# Design review: a nanobody against a Bacillales KOW domain-containing protein

Target sequence: MTKPMEMPKPGQVVLVTRGKHAGTYAVVIKIEPDRFVWIADGDKRRFDKPKKKNLRHIRPMPYVDEKVARQLQETGRVSNAMLRFAIRTFISYHESKPNEENAESQEKGEDSSG

Starting nanobody sequence: QVQLQESGGGLVQAGGSLRLSCAVSGSISSISQMGWYRQAPGKQREFVASILSEGVSFYRDSVKGRFTISRDNAKNTVYLQMNSLKPEDTAVYYCNANVVTRGNRNRAYDYWGQGTQVTVSS

This is the structural model for those sequences.
């Protein structure tokens, strides 16, 4: 699978790295080339109220939800349920197929259990 | 109680331009998305363009670069500027809006206009 070089794609899951919702996932719904992305998660960031994010404030994940991408292309909209499902599918997929390198980001202190 | 009124359709030569307008009136609390769909004879209604209240727009690939959607939130009006028109753009163009009414603030519904004919002659 070829790594994305620069711009995320509509339907792609991203990790938000700055701001109020840092540490949460969202789905790209629109790209402003070389400037911003618009993201939504179907919950706190609903499709009809998406959030504009600087490209440096998100981390693209290696998952593009095909159904979300197709709905956006074919109808110009996607349901909040589909956004939530895309994020849930991504999370489930990564937990069932862990990669060798993902332990580093989780050891940074997000786990404070004693 | 919510009405959509399209205007701006007509007959135009290939390569020409038209601007469609659609005004939404009635008991409106908010409009999240407005857009345009089209239907040619014998075909299914298809998406053309849409725009959110924040100005985020989406386009069918075959019209991208030729059509521009915009909205005036103060007038509850959406526009479709259609340039470089082709005979295959011939269709009835329908306005769509996703509206929350003042009488039911918990739910948005889709409302549709009656359609305006666009005919592009070769």
């Amino acid at each position: 699978m070829t790594k994305p070089m620069e711009m995320p794609k509509p339907g792609q899951v991203v990790l938000v790295t700055r701001g109020k919702h840092a540490g949460t996932y969202a789905v790209v719904i629109k790209i402003e080339p070389d400037r911003f992305v618009w993201i939504a998660d179907g919950d706190k960031r609903r499709f009809d109220k998406p959030k504009k994010k600087n490209l440096r404030h998100i981390r693209p994940m290696p998952y593009v939800d095909e159904k979300v991408a197709r709905q956006l292309q074919e109808t110009g909209r996607v349901s909040n349920a589909m956004l939530r499902f895309a994020i849930r599918t991504f999370i489930s997929y990564h937990e069932s197929k862990p990669n060798e390198e993902n332990a580093e980001s989780q050891e940074k202190g997000e786990d404070s259990s004693g | 109680q919510v009405q959509l009124q399209e205007s701006g359709g007509g007959l135009v030569q290939a390569g020409g331009s038209l601007r469609l307008s659609c005004a939404v009136s009635g008991s409106i609390s908010s409009i999240s998305q407005m857009g345009w769909y089209r239907q040619a004879p014998g075909k299914q209604r298809e998406f053309v363009a849409s725009i959110l209240s924040e100005g985020v727009s989406f386009y069918r690939d075959s019209v991208k670069g030729r059509f521009t959607i915009s909205r005036d939130n103060a007038k509850n009006t959406v526009y479709l500027q259609m340039n470089s028109l082709k005979p295959e753009d011939t269709a009835v163009y329908y306005c769509n809006a996703n509206v929350v009414t003042r009488g039911n603030r918990n739910r948005a519904y889709d409302y549709w206009g009656q359609g305006t004919q666009v005919t592009v002659s070769s």

The target was a KOW domain-containing protein from Bacillales. The site combined strand residues Ile29, Lys30 and Trp38, a loop from Phe47 to Pro50, and a helical stretch from Leu72 to Thr75 leading into Gly76 and Arg77. Numbering is sequential along each chain and follows no antibody scheme.

In the starting nanobody, CDR1 met target Asp48, Gly76 and Arg77, while CDR2 lay across the strands and neighboring loops. From CDR3, Asn96 and Asp110 engaged target Arg77. The framework also took part, setting binder Tyr37, Phe47 and Asp61 against the end of the helix.

All structures and binding effects described here were computed, not measured. Each mutant was built on the best design so far, called the baseline, and compared with it.

## F58R and D110S

Placed in the baseline, F58R and D110S shifted predicted binding sharply for the worse. Binder Phe58 in CDR2 had nestled against target Ile29, Phe47, Leu72 and Gly76, and binder Asp110 had formed a salt bridge with target Arg77. The mutant could not be placed reliably. Putting a charge into a hydrophobic patch and removing a charge pair were both plausible causes.

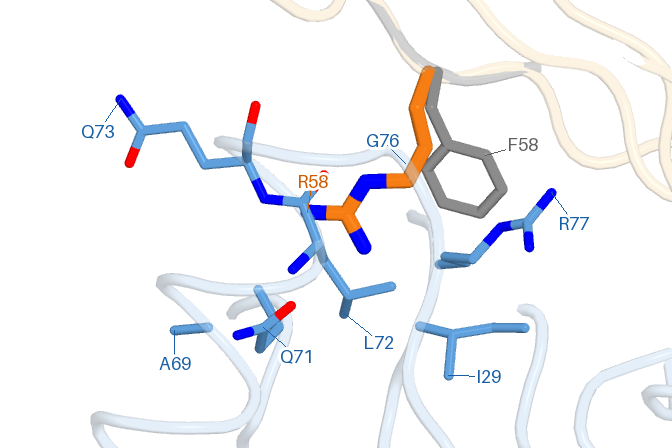
F58R laid onto the baseline pose near target Ile29, Leu72 and Gly76, with the old side chain gray, the new one orange and target residues blue. In every panel, a dashed line is a polar contact in that particular model; the text follows the consensus of the predictions, so the two can differ.

## S50I and E54Q

The computed effect of S50I with E54Q, both in CDR2, was strongly unfavorable. Binder Ser50 had hydrogen-bonded to the backbone of target Gly76, while binder Glu54 had rested on target Trp38 and Lys49. No dependable pose emerged. Isoleucine lacks the hydroxyl for that bond, and glutamine removes a negative charge beside a lysine, so either could have hurt.

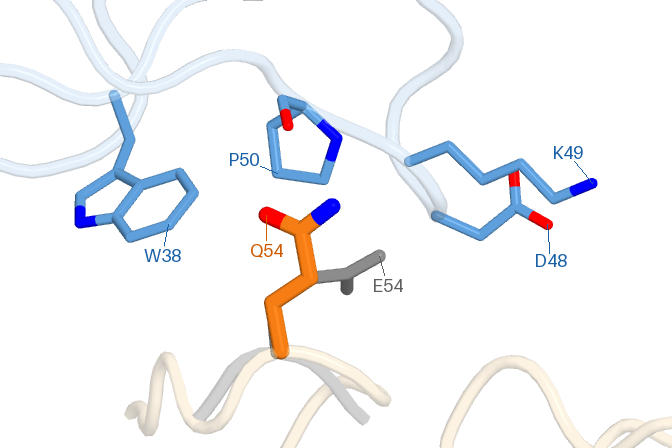
E54Q beside target Trp38, Asp48, Lys49 and Pro50.

## Q33R and S57T

Judged against the baseline, the Q33R and S57T mutant's predicted hold was far looser. Binder Gln33 in CDR1 had hydrogen-bonded to the target's Gly76 backbone and to Arg77, also lying against that arginine. Binder Ser57 in CDR2 had bonded to target Lys30 through its own backbone. The new pose was uncertain, but an arginine so near target Arg77 might have been repelled.

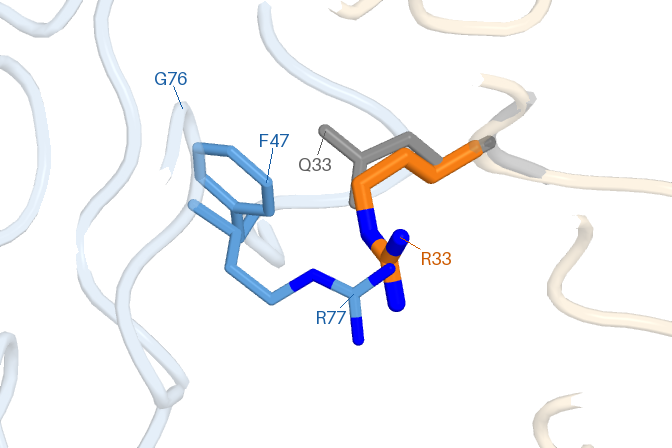
Q33R laid onto the baseline pose, with target Phe47, Gly76 and Arg77.

## S53G and S57K

Introducing S53G and S57K into CDR2 moved modelled binding in an unfavorable direction. Binder Ser53 had only grazed target Asp48, and glycine made no lasting contact. Binder Lys57 kept the backbone hydrogen bond to target Lys30. These small differences did not explain the decline, though a more flexible loop or repulsion between the lysines may have contributed.

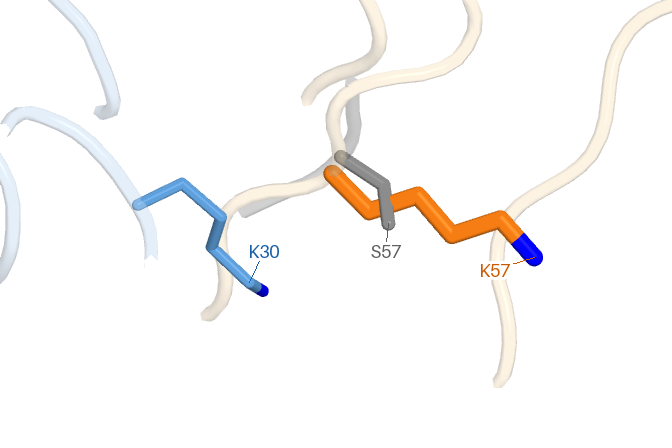
S57K next to target Lys30.

## S32Y and V56M

For S32Y with V56M, the predicted effect on binding was very unfavorable. Binder Ser32 in CDR1 had sat against target Asp48, and binder Val56 in CDR2 against target Lys30 and Trp38. The mutant found no convincing position. Both replacements were larger and may have crowded a closely fitting surface.

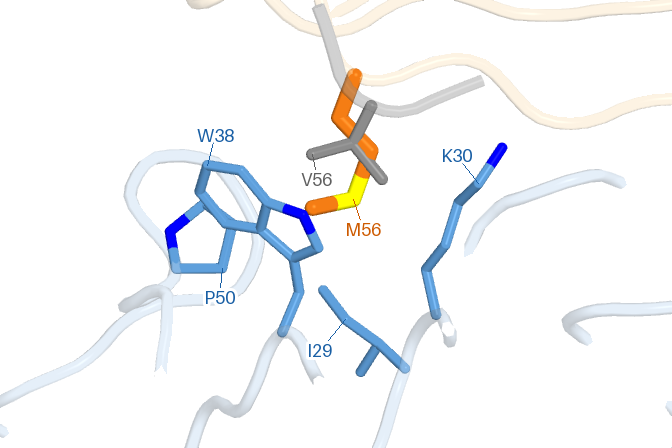
V56M among target Ile29, Lys30, Trp38 and Pro50.

## S32N and E54D

With S32N and E54D, the nanobody's expected grip was much looser than the baseline's. Binder Ser32 had touched target Asp48, and binder Glu54 had reached target Trp38 and Lys49, but the new contacts could not be assigned. Aspartate keeps the charge on a shorter chain and may have fallen short, although this pair alone could not show which mutation mattered.

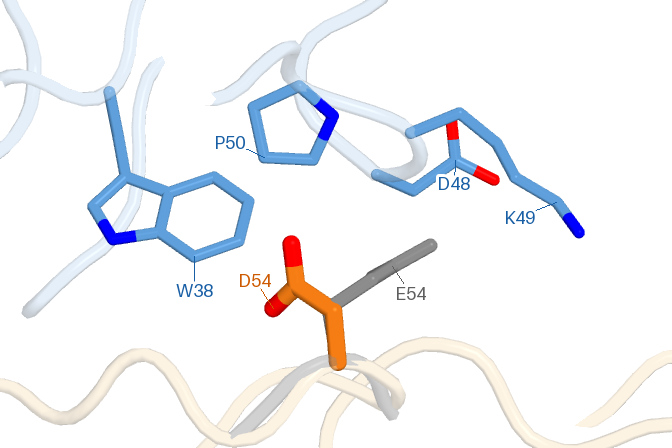
E54D laid onto the baseline pose, near target Trp38, Asp48 and Lys49.

## S50T and S53I

Adding S50T and S53I to the baseline's CDR2 pushed computed binding steeply downward. Binder Ser50 had bonded to the target's Gly76 backbone, and binder Ser53 had brushed target Asp48. The mutant's placement was unresolved. Threonine retains a hydroxyl, so its extra methyl group, the bulk of isoleucine, or both may have been the obstacle.

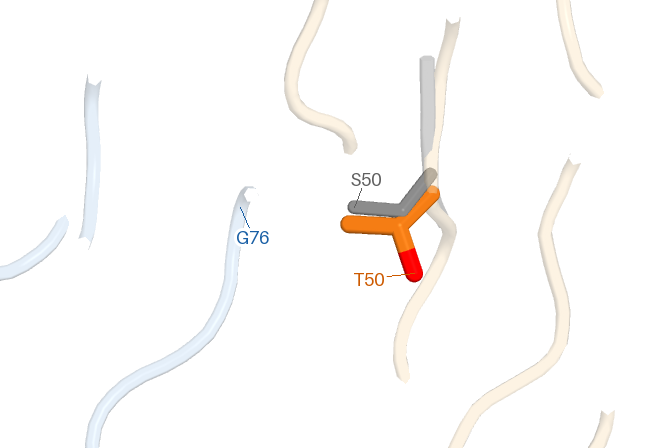
S50T beside target Gly76.

## S32N and G103R

The predicted effect of S32N with G103R was favorable, and this mutant became the baseline. Binder Asn32 lay against target Asp48 as serine had, while position 103 in CDR3 made no persistent contact before or after. Elsewhere, binder Leu52 gained packing against target Phe47 and Asp48, and binder Glu54 lost its contact with target Trp38.

A small resettling of CDR2 may have helped, but neither mutation could be credited alone. The result did make E54D the likelier culprit in the earlier pairing with S32N.

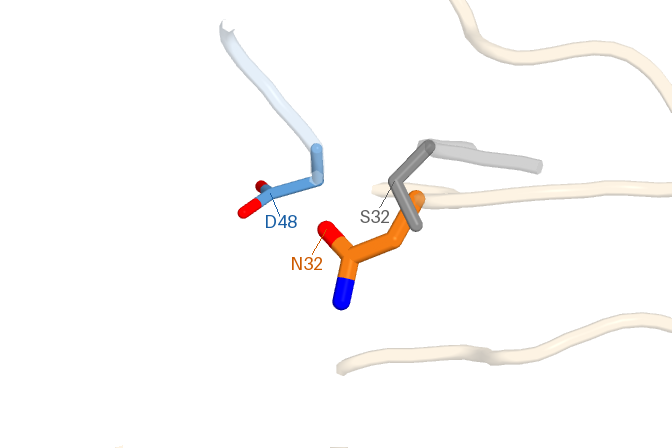
S32N next to target Asp48.

## Q33W and S50Q

Compared with the new baseline, the Q33W and S50Q mutant had a far looser modelled hold. Binder Gln33 and Ser50 had both hydrogen-bonded to the target's Gly76 backbone, with the glutamine also engaging target Arg77. No trustworthy arrangement was found. The larger side chains probably could not reproduce this close polar fit.

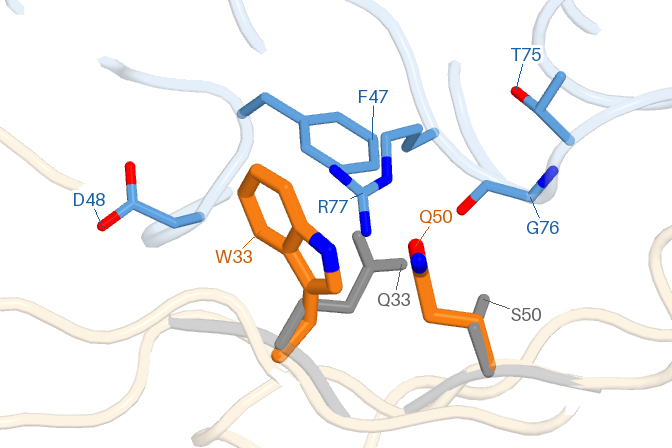
Q33W and S50Q laid onto the baseline pose, around target Phe47, Gly76 and Arg77.

## Q33R and A108P

Q33R and A108P, once in the baseline, shifted predicted binding very unfavorably. Binder Ala108 in CDR3 had made no stable contact, whereas binder Gln33 had bonded to target Gly76 and Arg77. The pose was again indeterminate. Proline might have distorted CDR3, but a second large loss involving Q33R cast suspicion on the arginine.

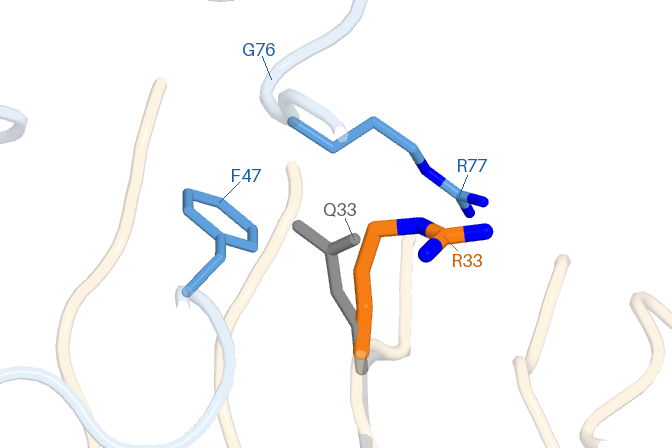
Q33R overlaid on the baseline pose beside target Phe47, Gly76 and Arg77.

## S57T

On its own, S57T was about neutral for computed binding and was not carried forward. Binder Thr57 preserved the backbone hydrogen bond to target Lys30 and added a side-chain bond to it. Such a bond can merely replace one to water, which may explain the lack of gain. Although the baseline had since changed, this tolerance suggested that Q33R drove the loss when the two were paired.

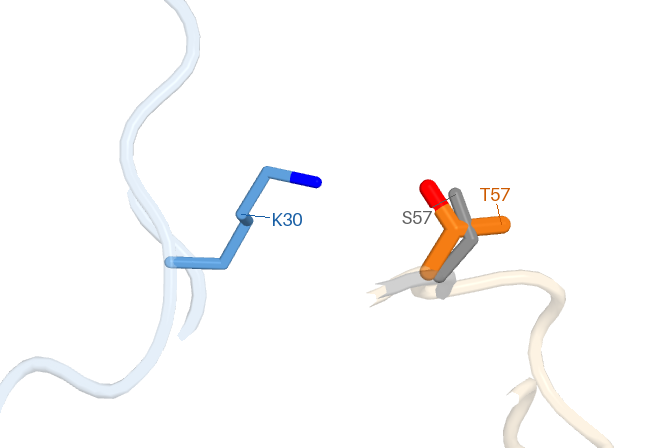
S57T alongside target Lys30.

## S29Y and Y109D

Against the baseline, the S29Y and Y109D mutant's predicted hold was firmer, and both mutations were kept. Neither binder position, 29 in CDR1 or 109 in CDR3, touched the target consistently before or after. Binder Glu54 regained its packing against target Trp38, while binder Leu52 lost contact with target Asp48. That exchange did not clearly explain the gain, and the two contributions could not be separated.

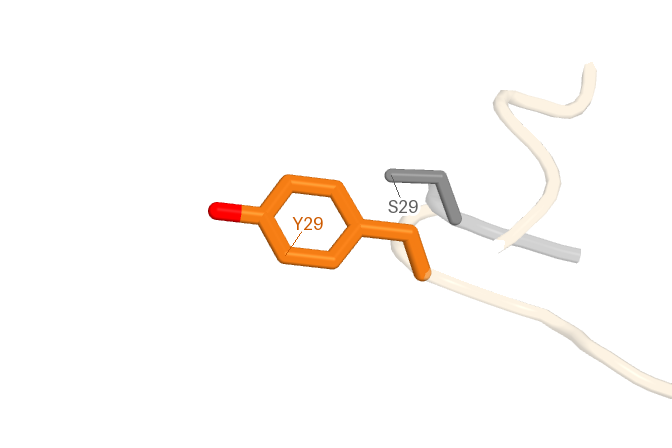
S29Y, with no target residue close enough to be drawn.

## Q33D and V56T

Bringing Q33D and V56T into the baseline moved expected binding far in the unfavorable direction. Binder Gln33 had bonded to target Gly76 and Arg77, and binder Val56 had leaned on target Lys30 and Trp38. The mutant had no well-defined pose. Aspartate, despite a charge complementary to arginine, may have been too short to replace glutamine, while threonine brought a hydroxyl to a largely nonpolar contact.

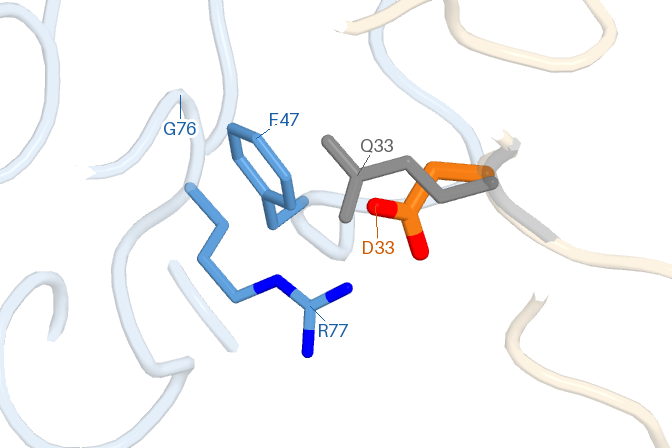
Q33D laid onto the baseline pose, near target Phe47, Gly76 and Arg77.

## N106D

The modelled effect of N106D was favorable for binding, and it joined the baseline. Neither asparagine nor aspartate at this CDR3 position kept in contact with the target, and the other contacts were unchanged, so they offered no explanation. Longer-range attraction to the target's basic residues or a change in loop shape was possible, but neither was demonstrated.

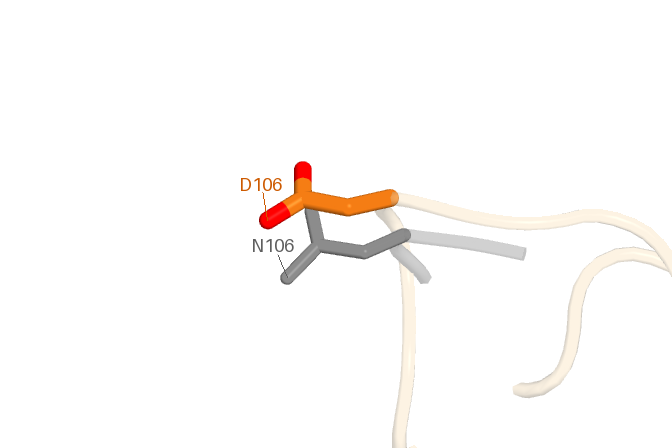
N106D, with no target residue near enough to appear.

## F58L

The F58L mutant's predicted grip was looser than the baseline's. Binder Phe58 had packed against target Ile29, Phe47, Leu72 and Gly76, whereas leucine met only target Lys30 and Gly76. Binder Gln33 also lost its hydrogen bonds to target Gly76 and Arg77, and binder Glu54 left target Trp38.

Target Asp48 gained packing from binder Leu52 and hydrogen bonds from binder Ser53, but these did not compensate. The aromatic ring appeared both to fill the hydrophobic patch and to keep the neighboring polar contacts aligned.

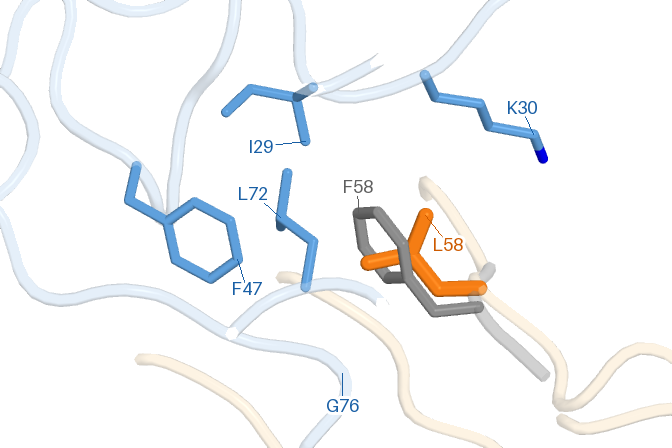
F58L among target Ile29, Lys30, Phe47, Leu72 and Gly76.

## D110G

Placed alone in the baseline, D110G shifted computed binding heavily for the worse. Binder Asp110 lost its salt bridge to target Arg77, and glycine supplied no regular contact in return. New packing of binder Glu54 against target Lys49 did not offset this. Added flexibility may have played a part, but the missing charge pair was the simplest explanation and also fitted the mutant containing D110S.

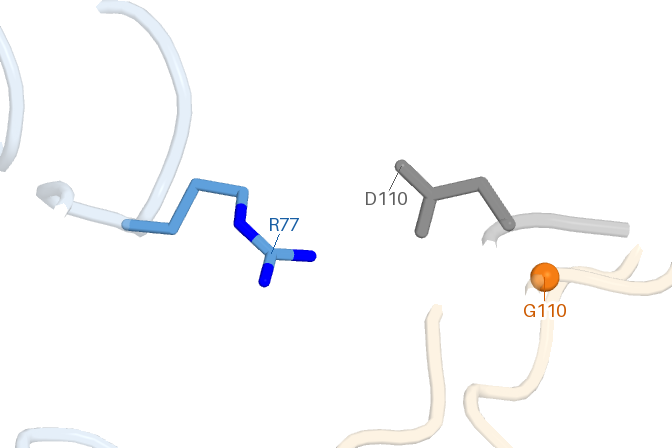
D110G beside target Arg77.

## The final design: S29Y, S32N, G103R, N106D and Y109D

Best sequence overall: QVQLQESGGGLVQAGGSLRLSCAVSGSIYSINQMGWYRQAPGKQREFVASILSEGVSFYRDSVKGRFTISRDNAKNTVYLQMNSLKPEDTAVYYCNANVVTRRNRDRADDYWGQGTQVTVSS

This design was predicted to bind far better than the start, and its interface was modelled with confidence. Of its mutated residues, only Asn32 steadily contacted the target. The original hydrogen bonds and salt bridge remained, while binder Leu52 had added target Phe47 to its contact with target Pro50, and binder Glu54 no longer rested on target Lys49.

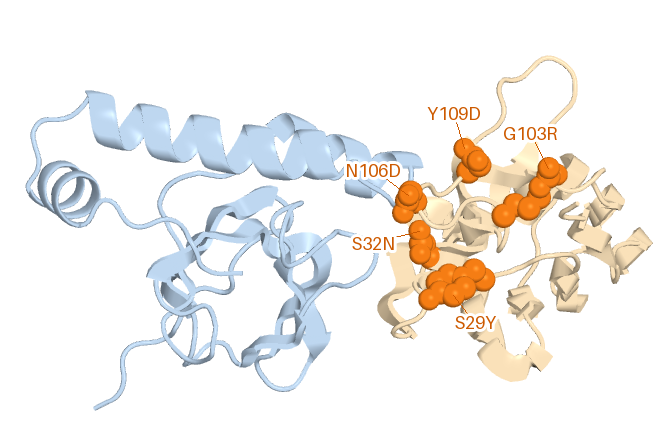
The final complex, with the target pale blue, the binder pale orange and the side chains that differ from the start as orange spheres.

## What this target wants from a binder

The predictions most clearly favored an aromatic ring at binder position 58, against target Ile29, Phe47 and Leu72, and an acidic side chain at binder position 110, opposite target Arg77. They also favored binder Gln33 and a small hydroxyl-bearing Ser50 for the target's Gly76 backbone, with binder Glu54 and Val56 against target Trp38, though that evidence came from paired mutations. Binder position 57 accepted serine or threonine, and position 32 serine or asparagine. Binder Tyr37, Phe47, Leu52, Asp61 and Asn96 made contacts but were never varied.

The predictions disfavored replacing binder Phe58 with leucine or removing the charge of Asp110, along with mutants carrying bulk or charge at position 33 or larger side chains at position 50. They favored keeping the central contacts intact and varying the surrounding CDR1 and CDR3 positions, where every retained mutation lay.